Substitutions in an antibody Fv modeled against a Fusarium A/B barrel protein

The starting design was an antibody Fv that could not be placed on its target with any certainty, so none of its side chains had dependable contacts. The target was a stress-response A/B barrel domain-containing protein from the Fusarium solani species complex, possibly just one domain of it. All structures here were modeled, and every effect on binding is a prediction drawn from them.

Target sequence: MANRVHRITMFKMPSEADRAVLLEQYNKLSANQQKDGKPYILSMVVGAADEDARSQGYHFVSKTEFASMEDMKYYDEECKAHSDLKTTVKTLGVQGVLTIYFKPQAIGGIDNA

Starting heavy and light chains: VH: QVQLQQPGAELVMPGASVKLSCKASGYSFTVHYMHWVKQRPGEGLEWIGEILPYDGKTNDNQKFKGKATLTVDKSSSTAYMQLSSLTSEDSAVYYCARDLQGDDVADGMDYWGQGTSVTVSS VL: DIQMTQSPSSLSASLGGKVTITCKASQDVFIYLAWYQHKPGKGPRLLIHYTSILHPGIPSRFSGSGSGRDYSFSISNLEPVDIATYYCLQSRRGSTFGAGTKLELK

Backbone model:
Amino acid sequence: MANRVHRITMFKMPSEADRAVLLEQYNKLSANQQKDGKPYILSMVVGAADEDARSQGYHFVSKTEFASMEDMKYYDEECKAHSDLKTTVKTLGVQGVLTIYFKPQAIGGIDNA
Amino acid sequence: QVQLQQPGAELVMPGASVKLSCKASGYSFTVHYMHWVKQRPGEGLEWIGEILPYDGKTNDNQKFKGKATLTVDKSSSTAYMQLSSLTSEDSAVYYCARDLQGDDVADGMDYWGQGTSVTVSS
Amino acid sequence: DIQMTQSPSSLSASLGGKVTITCKASQDVFIYLAWYQHKPGKGPRLLIHYTSILHPGIPSRFSGSGSGRDYSFSISNLEPVDIATYYCLQSRRGSTFGAGTKLELK
């Protein structure tokens, strides 16, 4: 828990039909992701952005958590389920993508207090 | 250390076939598309097609239909391109290149072989 | 099939100067636009992907922008090592290179 790598990927994707396809691909990713025959993605939260001018044209977000930088590298470079998602995403109208990752430096909230 | 190793040169007769190889190392061969690119002397780069080694699925440039056939051997991490019915128009440098992977969106080719120079001569 | 029209076909520029190369696609290519540098005797080198994102190790004097069908690539503070041919690549549907732009120094 304490040493997790957190990752956020946001998409500019104005087509609602494309966003529905992307959501289904993340559902498939969640079901099929494996490393050495076992699930390794510790948390995955994915959704379309609600309308807000501050979103600056981003329409969709995926937040994932990994046990280590090695697992995130596996996700990017070795994971078949992630490769399948990337193949489908290439057919969609992506107009921008932003990916950031970090380790928690502060943890809070009612459930963590 | 991603590497794509190609033979330096092939000399072939008109009307024959040649099978060009691209041996990959330093990454997971099966989950990255492998691209093939042609460049004739004094001309630009031309995309031939791509193959996913996992299942052998290809996306091919229609211009090369019937000319180029892409295959892989997963056990040796080697991609192949067969060129058939060779003419002088097929004399070129042929590159293999790995598809870029990193974000949830793939775009481009990040590692390239040094190219194989094919000469078709009578 | 998506066609890429790259302009100009050649450029002459001075050291320390700036050049701009454009590519126009026959259809929307969204983010799926990359720029390559190619020198004789070497494999091409990826400079920019996702339209505007520098590949690791590429100097910030290279830049890219665009959307839809219209894309631009610029090199500022030109150096002798920048003498090369430059290509755009769309990868939305298959892949298509532009015809290339040969850069020479005055």

Numbering runs sequentially along each chain. Each variant was compared with the parent, the best design up to that point, and its substitutions were kept only if it became the new parent.

The first variant was light Tyr32Met, in CDR-L1, where the tyrosine had no known partner. It ranked lower than the parent. Exchanging the aromatic ring for a flexible side chain left the placement uncertain, so no contact explained the loss.

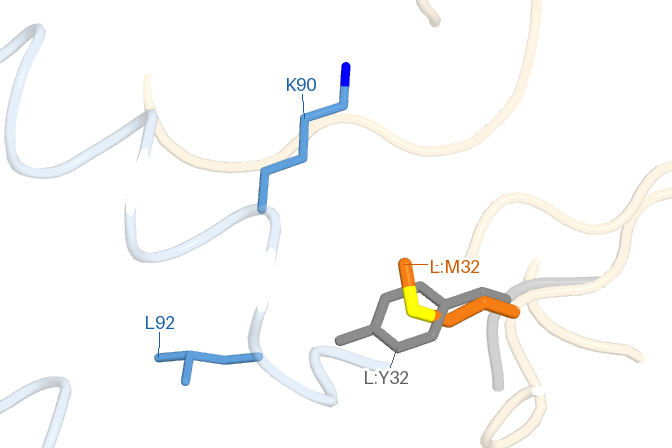
Light Tyr32Met near target Lys90 and Leu92, with the parent laid onto the variant's pose, the old side chain gray, the new one orange and target residues blue. Here and below, any dashes link polar atoms that lie close in one sampled model; the discussion ignores those that don't recur across predictions.

Light Phe30Tyr + Tyr32Met + Ser91Gln extended that change across CDR-L1 and CDR-L3, again at positions without established contacts. Predicted affinity decreased. The added polar groups came with no settled binding mode.

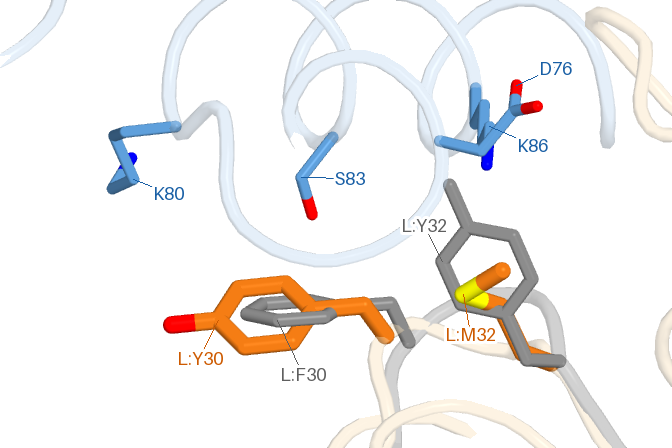
Light Tyr32Met and Phe30Tyr near target Asp76, Lys80, Ser83 and Lys86, with the parent laid onto the variant's pose.

Heavy Ser28His + Tyr54Thr + Asp104Thr altered each heavy CDR, removing a ring and a negative charge whose partners were unknown. This variant scored below the parent, and its orientation remained unresolved.

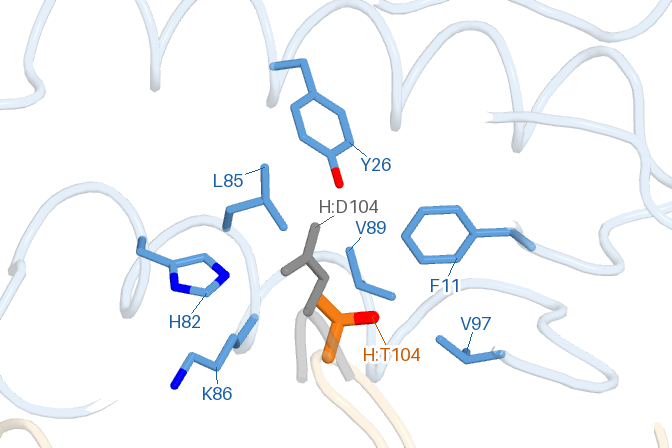
Heavy Asp104Thr with target Phe11, Tyr26, His82 and Lys86.

Heavy Asp99Phe + Gln101Leu + Gly102Ala, together with light Phe30Leu, made the still unplaced CDR-H3 more hydrophobic and trimmed CDR-L1. The set was predicted to be harmful. The extra nonpolar surface did not anchor the Fv anywhere.

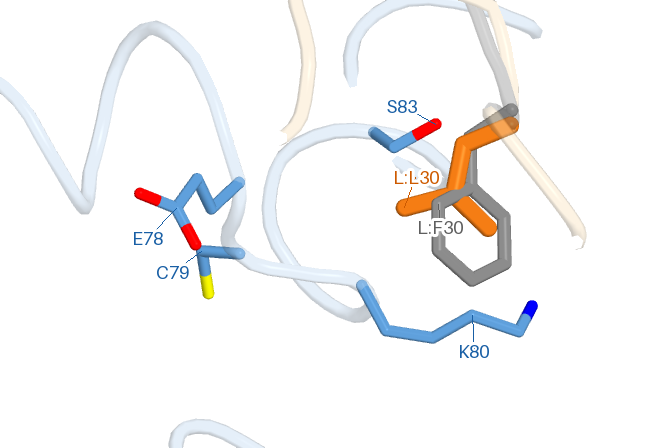
Light Phe30Leu near target Glu78, Lys80 and Ser83, with the parent laid onto the variant's pose.

Heavy Tyr33Trp + Gly102Thr enlarged a residue in CDR-H1 and another in CDR-H3, neither with a defined contact. Predicted affinity increased, and this became the parent. The Fv now sat convincingly across a target helix and the neighboring strands. Heavy Trp33 hydrogen-bonded to target Thr87 in the helix, while heavy Thr102 only grazed target Arg7, Asp76 and Lys86. The indole may have supplied an anchor and the threonine may have restrained the loop, but their effects were not separated.

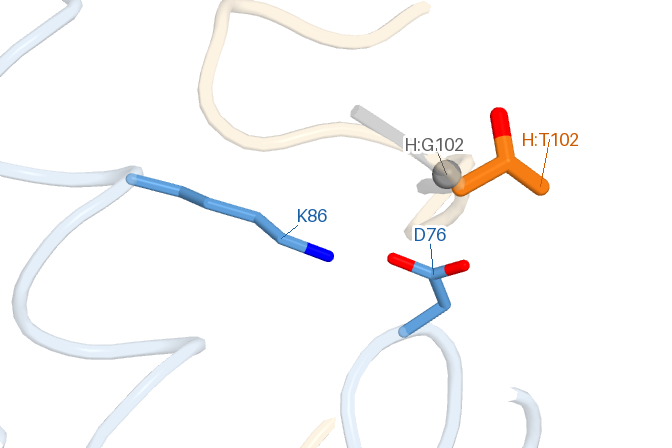
Heavy Gly102Thr with target Asp76 and Lys86.

Next came heavy Ser28His + Gln101Trp + Val105Leu with light Ile31Leu. Heavy Ser28 had rested on target Glu78, heavy Gln101 had hydrogen-bonded to target Lys86, and heavy Val105 had nestled against target Phe11, Val94 and Val97. Light Ile31 had touched target Val94 and Gln95, pairing backbones with the former. The variant ranked far lower and lost its defined placement. A bulky indole replacing the glutamine's polar amide was one plausible cause among several.

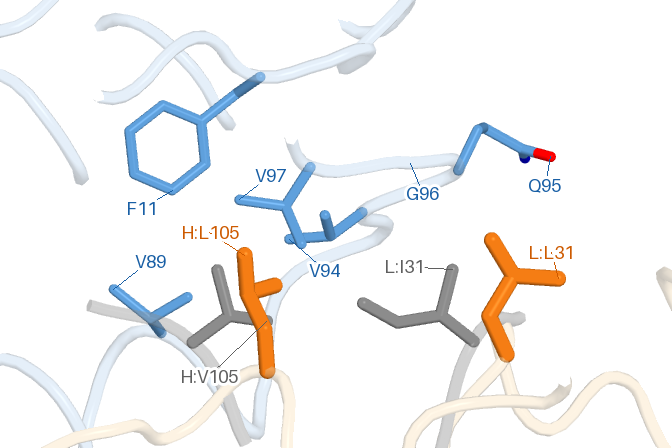
Heavy Val105Leu and light Ile31Leu near target Phe11, Val94, Gln95 and Val97, with the variant laid onto the parent's pose.

Heavy Ser28Val + Tyr54Phe + Asp103Phe was combined with light Tyr50Asp. Heavy Ser28 and Tyr54 had lain against target Glu78 and Lys80, heavy Asp103 had hydrogen-bonded to target Lys86 and Thr99, and light Tyr50 had covered target Val97. The combination was predicted to weaken binding. No reliable arrangement emerged, perhaps because a polar contact had received a nonpolar ring and a nonpolar contact had received a charge.

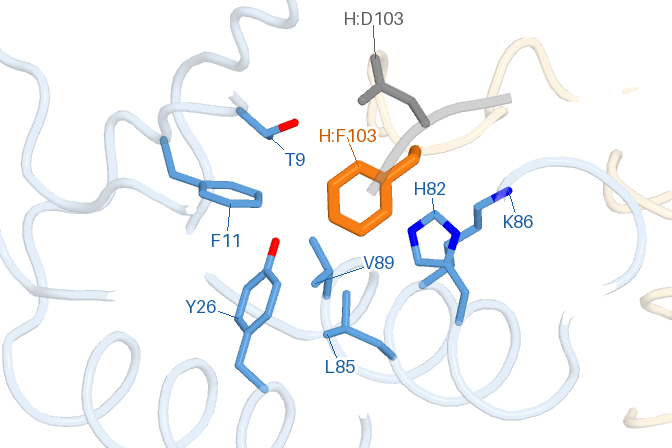
Heavy Asp103Phe with target Thr9, Phe11, His82 and Lys86.

In heavy Val31Pro + Asp103Trp + Asp107Tyr, the valine had touched target Glu78 and Lys80 and hydrogen-bonded through its backbone to target Ser83. Heavy Asp103 had the bonds just described, and heavy Asp107 had formed a salt bridge with target Lys90. Predicted affinity fell sharply, and the Fv no longer docked with certainty. Proline restricts the backbone and lacks an amide hydrogen, and losing both carboxylates probably suited this lysine-bearing helix poorly.

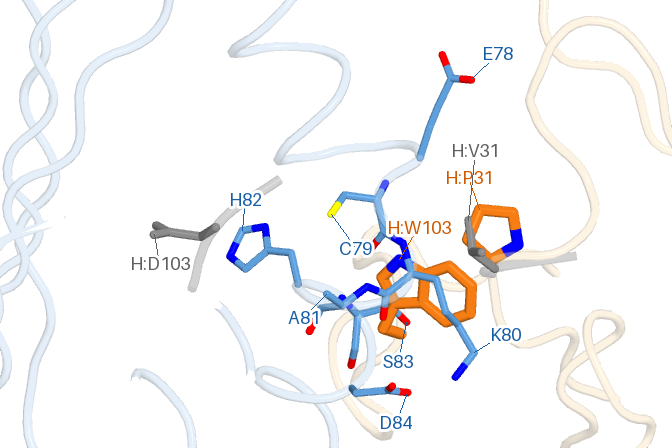
Heavy Asp103Trp and Val31Pro near target Glu78, Lys80, His82 and Ser83, with the variant laid onto the parent's pose.

Heavy Ser28Ala + Tyr54Ser + Asp99Ala + Val105Leu revisited the contacts with target Glu78, with Lys80, and with the Phe11, Val94 and Val97 patch; heavy Asp99 had no lasting partner. It scored above the parent and replaced it. The smaller heavy Ala28 and Ser54 kept their contacts, and heavy Ala99 made none. Heavy Leu105 reached target Val89 as well, and heavy Trp33 now leaned on target Thr87. Better filling of the hydrophobic patch may have helped, although the leucine was never tested alone and had also been part of a much poorer variant.

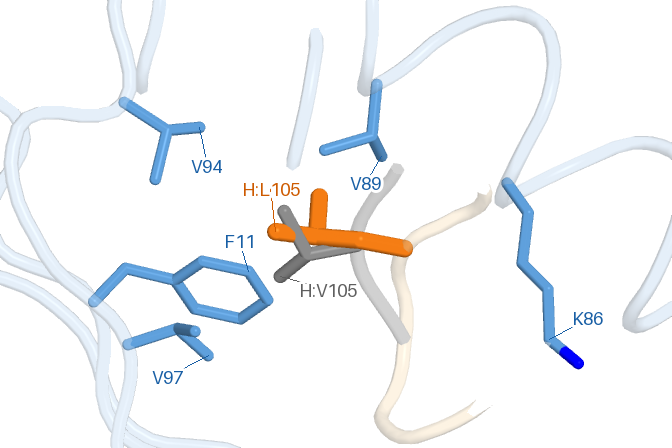
Heavy Val105Leu with target Phe11, Val89, Val94 and Val97.

Light Ile53Arg changed a CDR-L2 residue that had made no consistent contact. It was predicted to strengthen binding greatly and was carried forward. The arginine hydrogen-bonded to the backbone of target Val97, in a strand. Light Ile31 gained contact with target Gln95, and light Tyr32 met target Leu92 and bonded to the backbone of target Lys90, although heavy Leu105 left target Phe11. A long hydrogen-bond donor apparently reached a backbone that isoleucine could not, helping to seat the light chain.

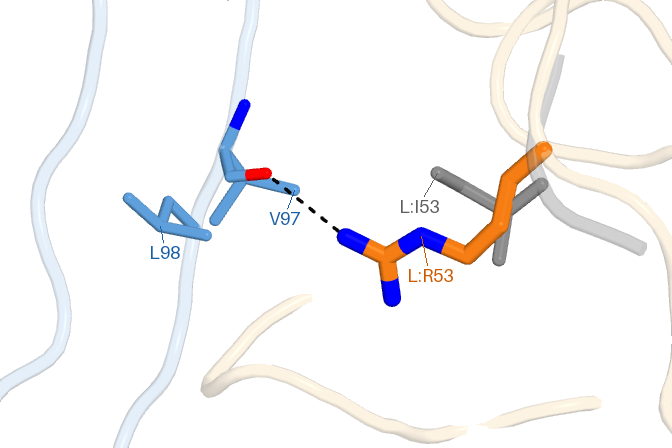
Light Ile53Arg with target Val97 and Leu98.

Light Phe30Thr removed a CDR-L1 ring that had lain over target Gly93. The variant ranked lower. The threonine bonded to the backbone of target Val94 and touched target Gln95, and the heavy Asp103 backbone gained a bond to target Arg7. However, light Tyr32 lost target Lys90 and Leu92, and heavy Gln101 lost its bond to target Ser83. The new hydrogen bonds seemingly did not repay the loss of a flat ring against glycine and the rearrangement around it.

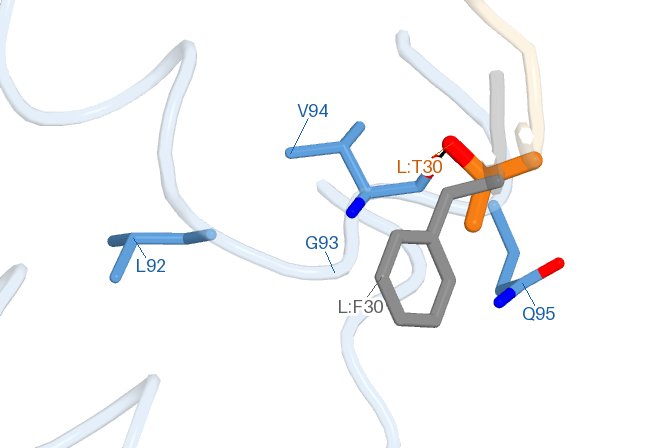
Light Phe30Thr with target Leu92, Gly93, Val94 and Gln95.

Heavy Leu52Asp + Ala106Tyr replaced a CDR-H2 leucine that had brushed target Asp84 and a CDR-H3 alanine that had sat against target Lys90. Predicted affinity decreased. Heavy Asp52 formed a salt bridge with target Lys80, and heavy Tyr106 bonded to target Ser83 while contacting Lys86 and Thr87. But heavy Asp52 also lay near target Asp84, and heavy Asp104 approached target Asp76. Despite further new bonds from heavy Ser54 and Gln101, light Tyr32 again lost its hold on target Lys90 and Leu92. That loss and the repulsion between acids may have outweighed the gains.

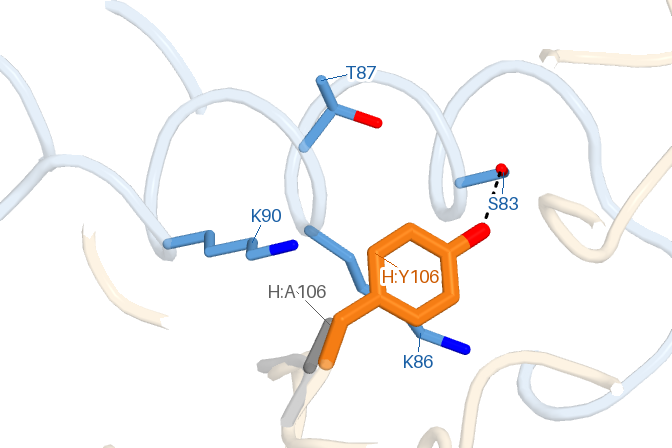
Heavy Ala106Tyr with target Ser83, Lys86, Thr87 and Lys90.

Heavy His32Pro + Asp55Gly + Asp103Thr + Asp104Val followed. Heavy His32 had touched target Glu77, and heavy Asp55 had been unengaged. Heavy Asp103 had contacted target Val97 and bonded to Thr99, while heavy Asp104 had salt-bridged target Arg7, touched Thr9 and bonded to Tyr26 and His82. The variant scored far below the parent, with no trustworthy placement. Dismantling that polar network was a likely reason, though the proline could also have distorted CDR-H1.

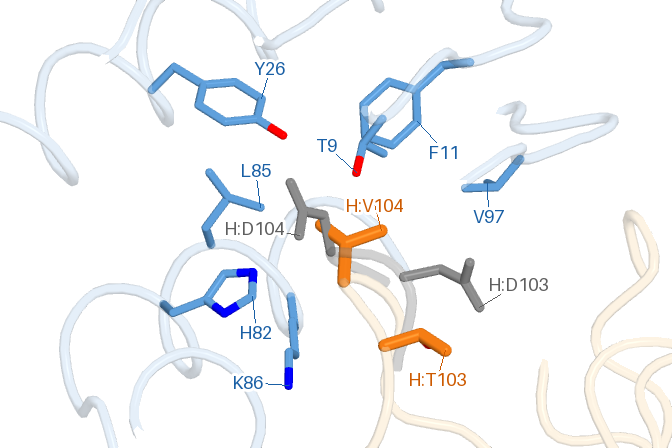
Heavy Asp104Val and Asp103Thr with target Thr9, Tyr26, His82 and Val97.

Heavy Ala106Arg + Asp107Gly was paired with light Arg92Ser. Heavy Ala106 had rested on target Lys90, heavy Asp107 had by now no steady partner, and light Arg92 had only skimmed target Lys90 and Thr91. The set was predicted to be helpful and became the parent. The Fv shifted, and heavy Arg106 bonded to the backbones of target Lys90 and Leu92 while lying along Lys90 and Val94. Heavy Gly107 and light Ser92 made no lasting contacts. Heavy Trp33 gained target Lys90, heavy Val31 added packing against target Ser83, and heavy Gln101 moved its hydrogen bond from target Ser83 to Lys86. Arginine suits the exposed carbonyls where a helix runs into a loop, which may explain the gain, but no variant isolated it.

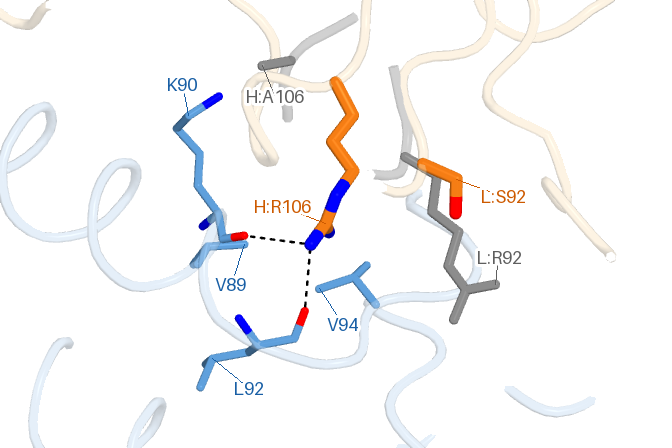
Heavy Ala106Arg and light Arg92Ser near target Val89, Lys90, Leu92 and Val94, with the parent laid onto the variant's pose.

Heavy Val31Thr + Asp103Tyr came with light Phe30Leu + Tyr50Arg. Heavy Val31 had contacted target Glu78, Lys80 and Ser83. Heavy Asp103, though close to target Asp76, now salt-bridged target Arg7, touched Thr9 and bonded to Thr99. Light Phe30 and Tyr50 had covered target Gln95 and Val97. The variant was predicted to weaken binding severely, and its position became uncertain. Losing the salt bridge and both light-chain rings probably loosened its grip on the strands.

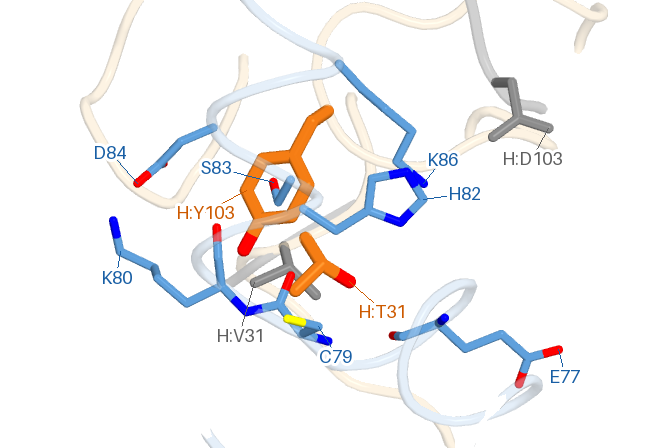
Heavy Asp103Tyr and Val31Thr near target Glu77, Lys80, Ser83 and Lys86, with the variant laid onto the parent's pose.

Heavy Thr102Gly + Asp104Arg, with light Phe30Trp, changed residues that had respectively grazed target Lys86, touched target Val97 and lain on target Gln95. It ranked much lower and had no dependable orientation. Reversing a charge in a loop that faced target Arg7 and Lys86 could have been costly, as could the glycine's flexibility or the larger ring.

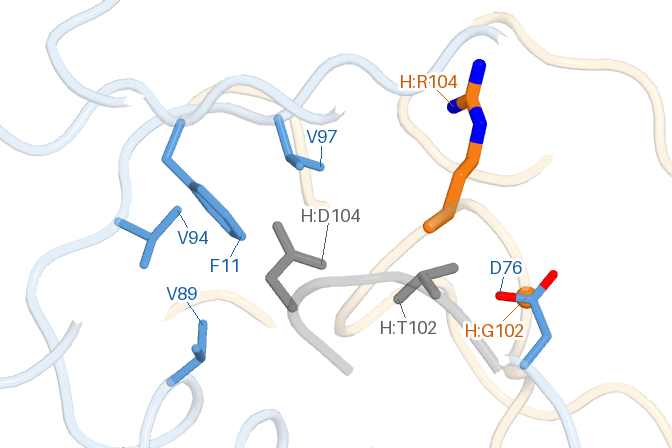
Heavy Asp104Arg and Thr102Gly near target Phe11, Asp76, Val94 and Val97, with the variant laid onto the parent's pose.

Heavy Asp103Gly removed only the side chain that had engaged target Arg7, Thr9 and Thr99. Predicted affinity dropped steeply. The glycine backbone bonded instead to target Ser83 and Thr87, and light Tyr32 gained a bond to the backbone of target Val94. Meanwhile heavy His32, Trp33 and Asp104 lost their links to target Glu77, Thr87 and Val97, respectively. The aspartate therefore seemed to hold CDR-H3 against the strands, a role worth more than any relief from repulsion by target Asp76.

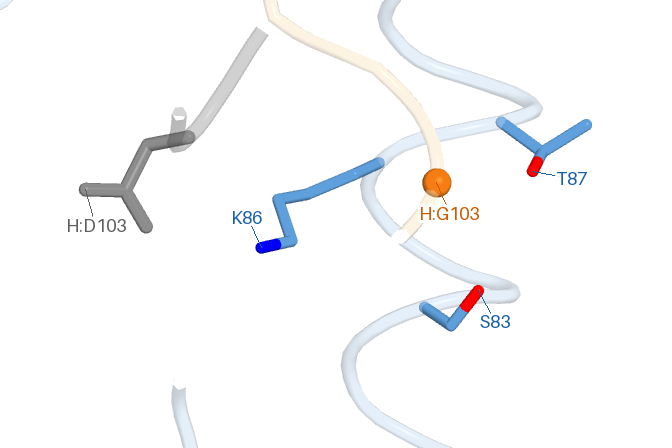
Heavy Asp103Gly near target Ser83, Lys86 and Thr87, with the parent laid onto the variant's pose.

The best design overall carried heavy Ser28Ala + Tyr33Trp + Tyr54Ser + Asp99Ala + Gly102Thr + Val105Leu + Ala106Arg + Asp107Gly and light Ile53Arg + Arg92Ser. It ranked far higher than the start, with a confidently modeled interface.

Final heavy and light chains: VH: QVQLQQPGAELVMPGASVKLSCKASGYAFTVHWMHWVKQRPGEGLEWIGEILPSDGKTNDNQKFKGKATLTVDKSSSTAYMQLSSLTSEDSAVYYCARALQTDDLRGGMDYWGQGTSVTVSS VL: DIQMTQSPSSLSASLGGKVTITCKASQDVFIYLAWYQHKPGKGPRLLIHYTSRLHPGIPSRFSGSGSGRDYSFSISNLEPVDIATYYCLQSSRGSTFGAGTKLELK

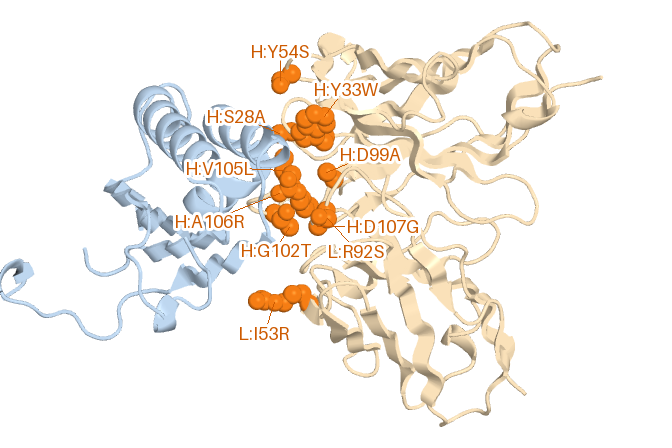
The final complex, with the target pale blue, the binder pale orange and side chains that differ from the start as orange spheres.

On this target, the predictions favored a binder spanning the helix, the following loop and the strands. The clearest preference was for an aspartate at heavy 103, facing target Arg7 and Thr99. Along the helix, the favored design had heavy Val31 at target Ser83, a polar heavy Gln101 at target Lys86, and an aromatic heavy Trp33 at target Thr87. Target Lys90 was met by the aliphatic heavy Leu105 and the acidic heavy Glu50, with heavy Arg106 donating hydrogen bonds to the nearby backbone.

Across target Val94 to Val97, the models favored aromatic cover from light Phe30, Tyr32 and Tyr50. Arginine at light 53 gave a large predicted gain on its own, although its bond to target Val97 was not among the final contacts. The predictions disfavored removing heavy Asp103 or shrinking light Phe30 to threonine. With less certainty, since these changes came in groups, they also disfavored replacing heavy Asp104, putting proline in CDR-H1, and adding an acid beside target Asp84.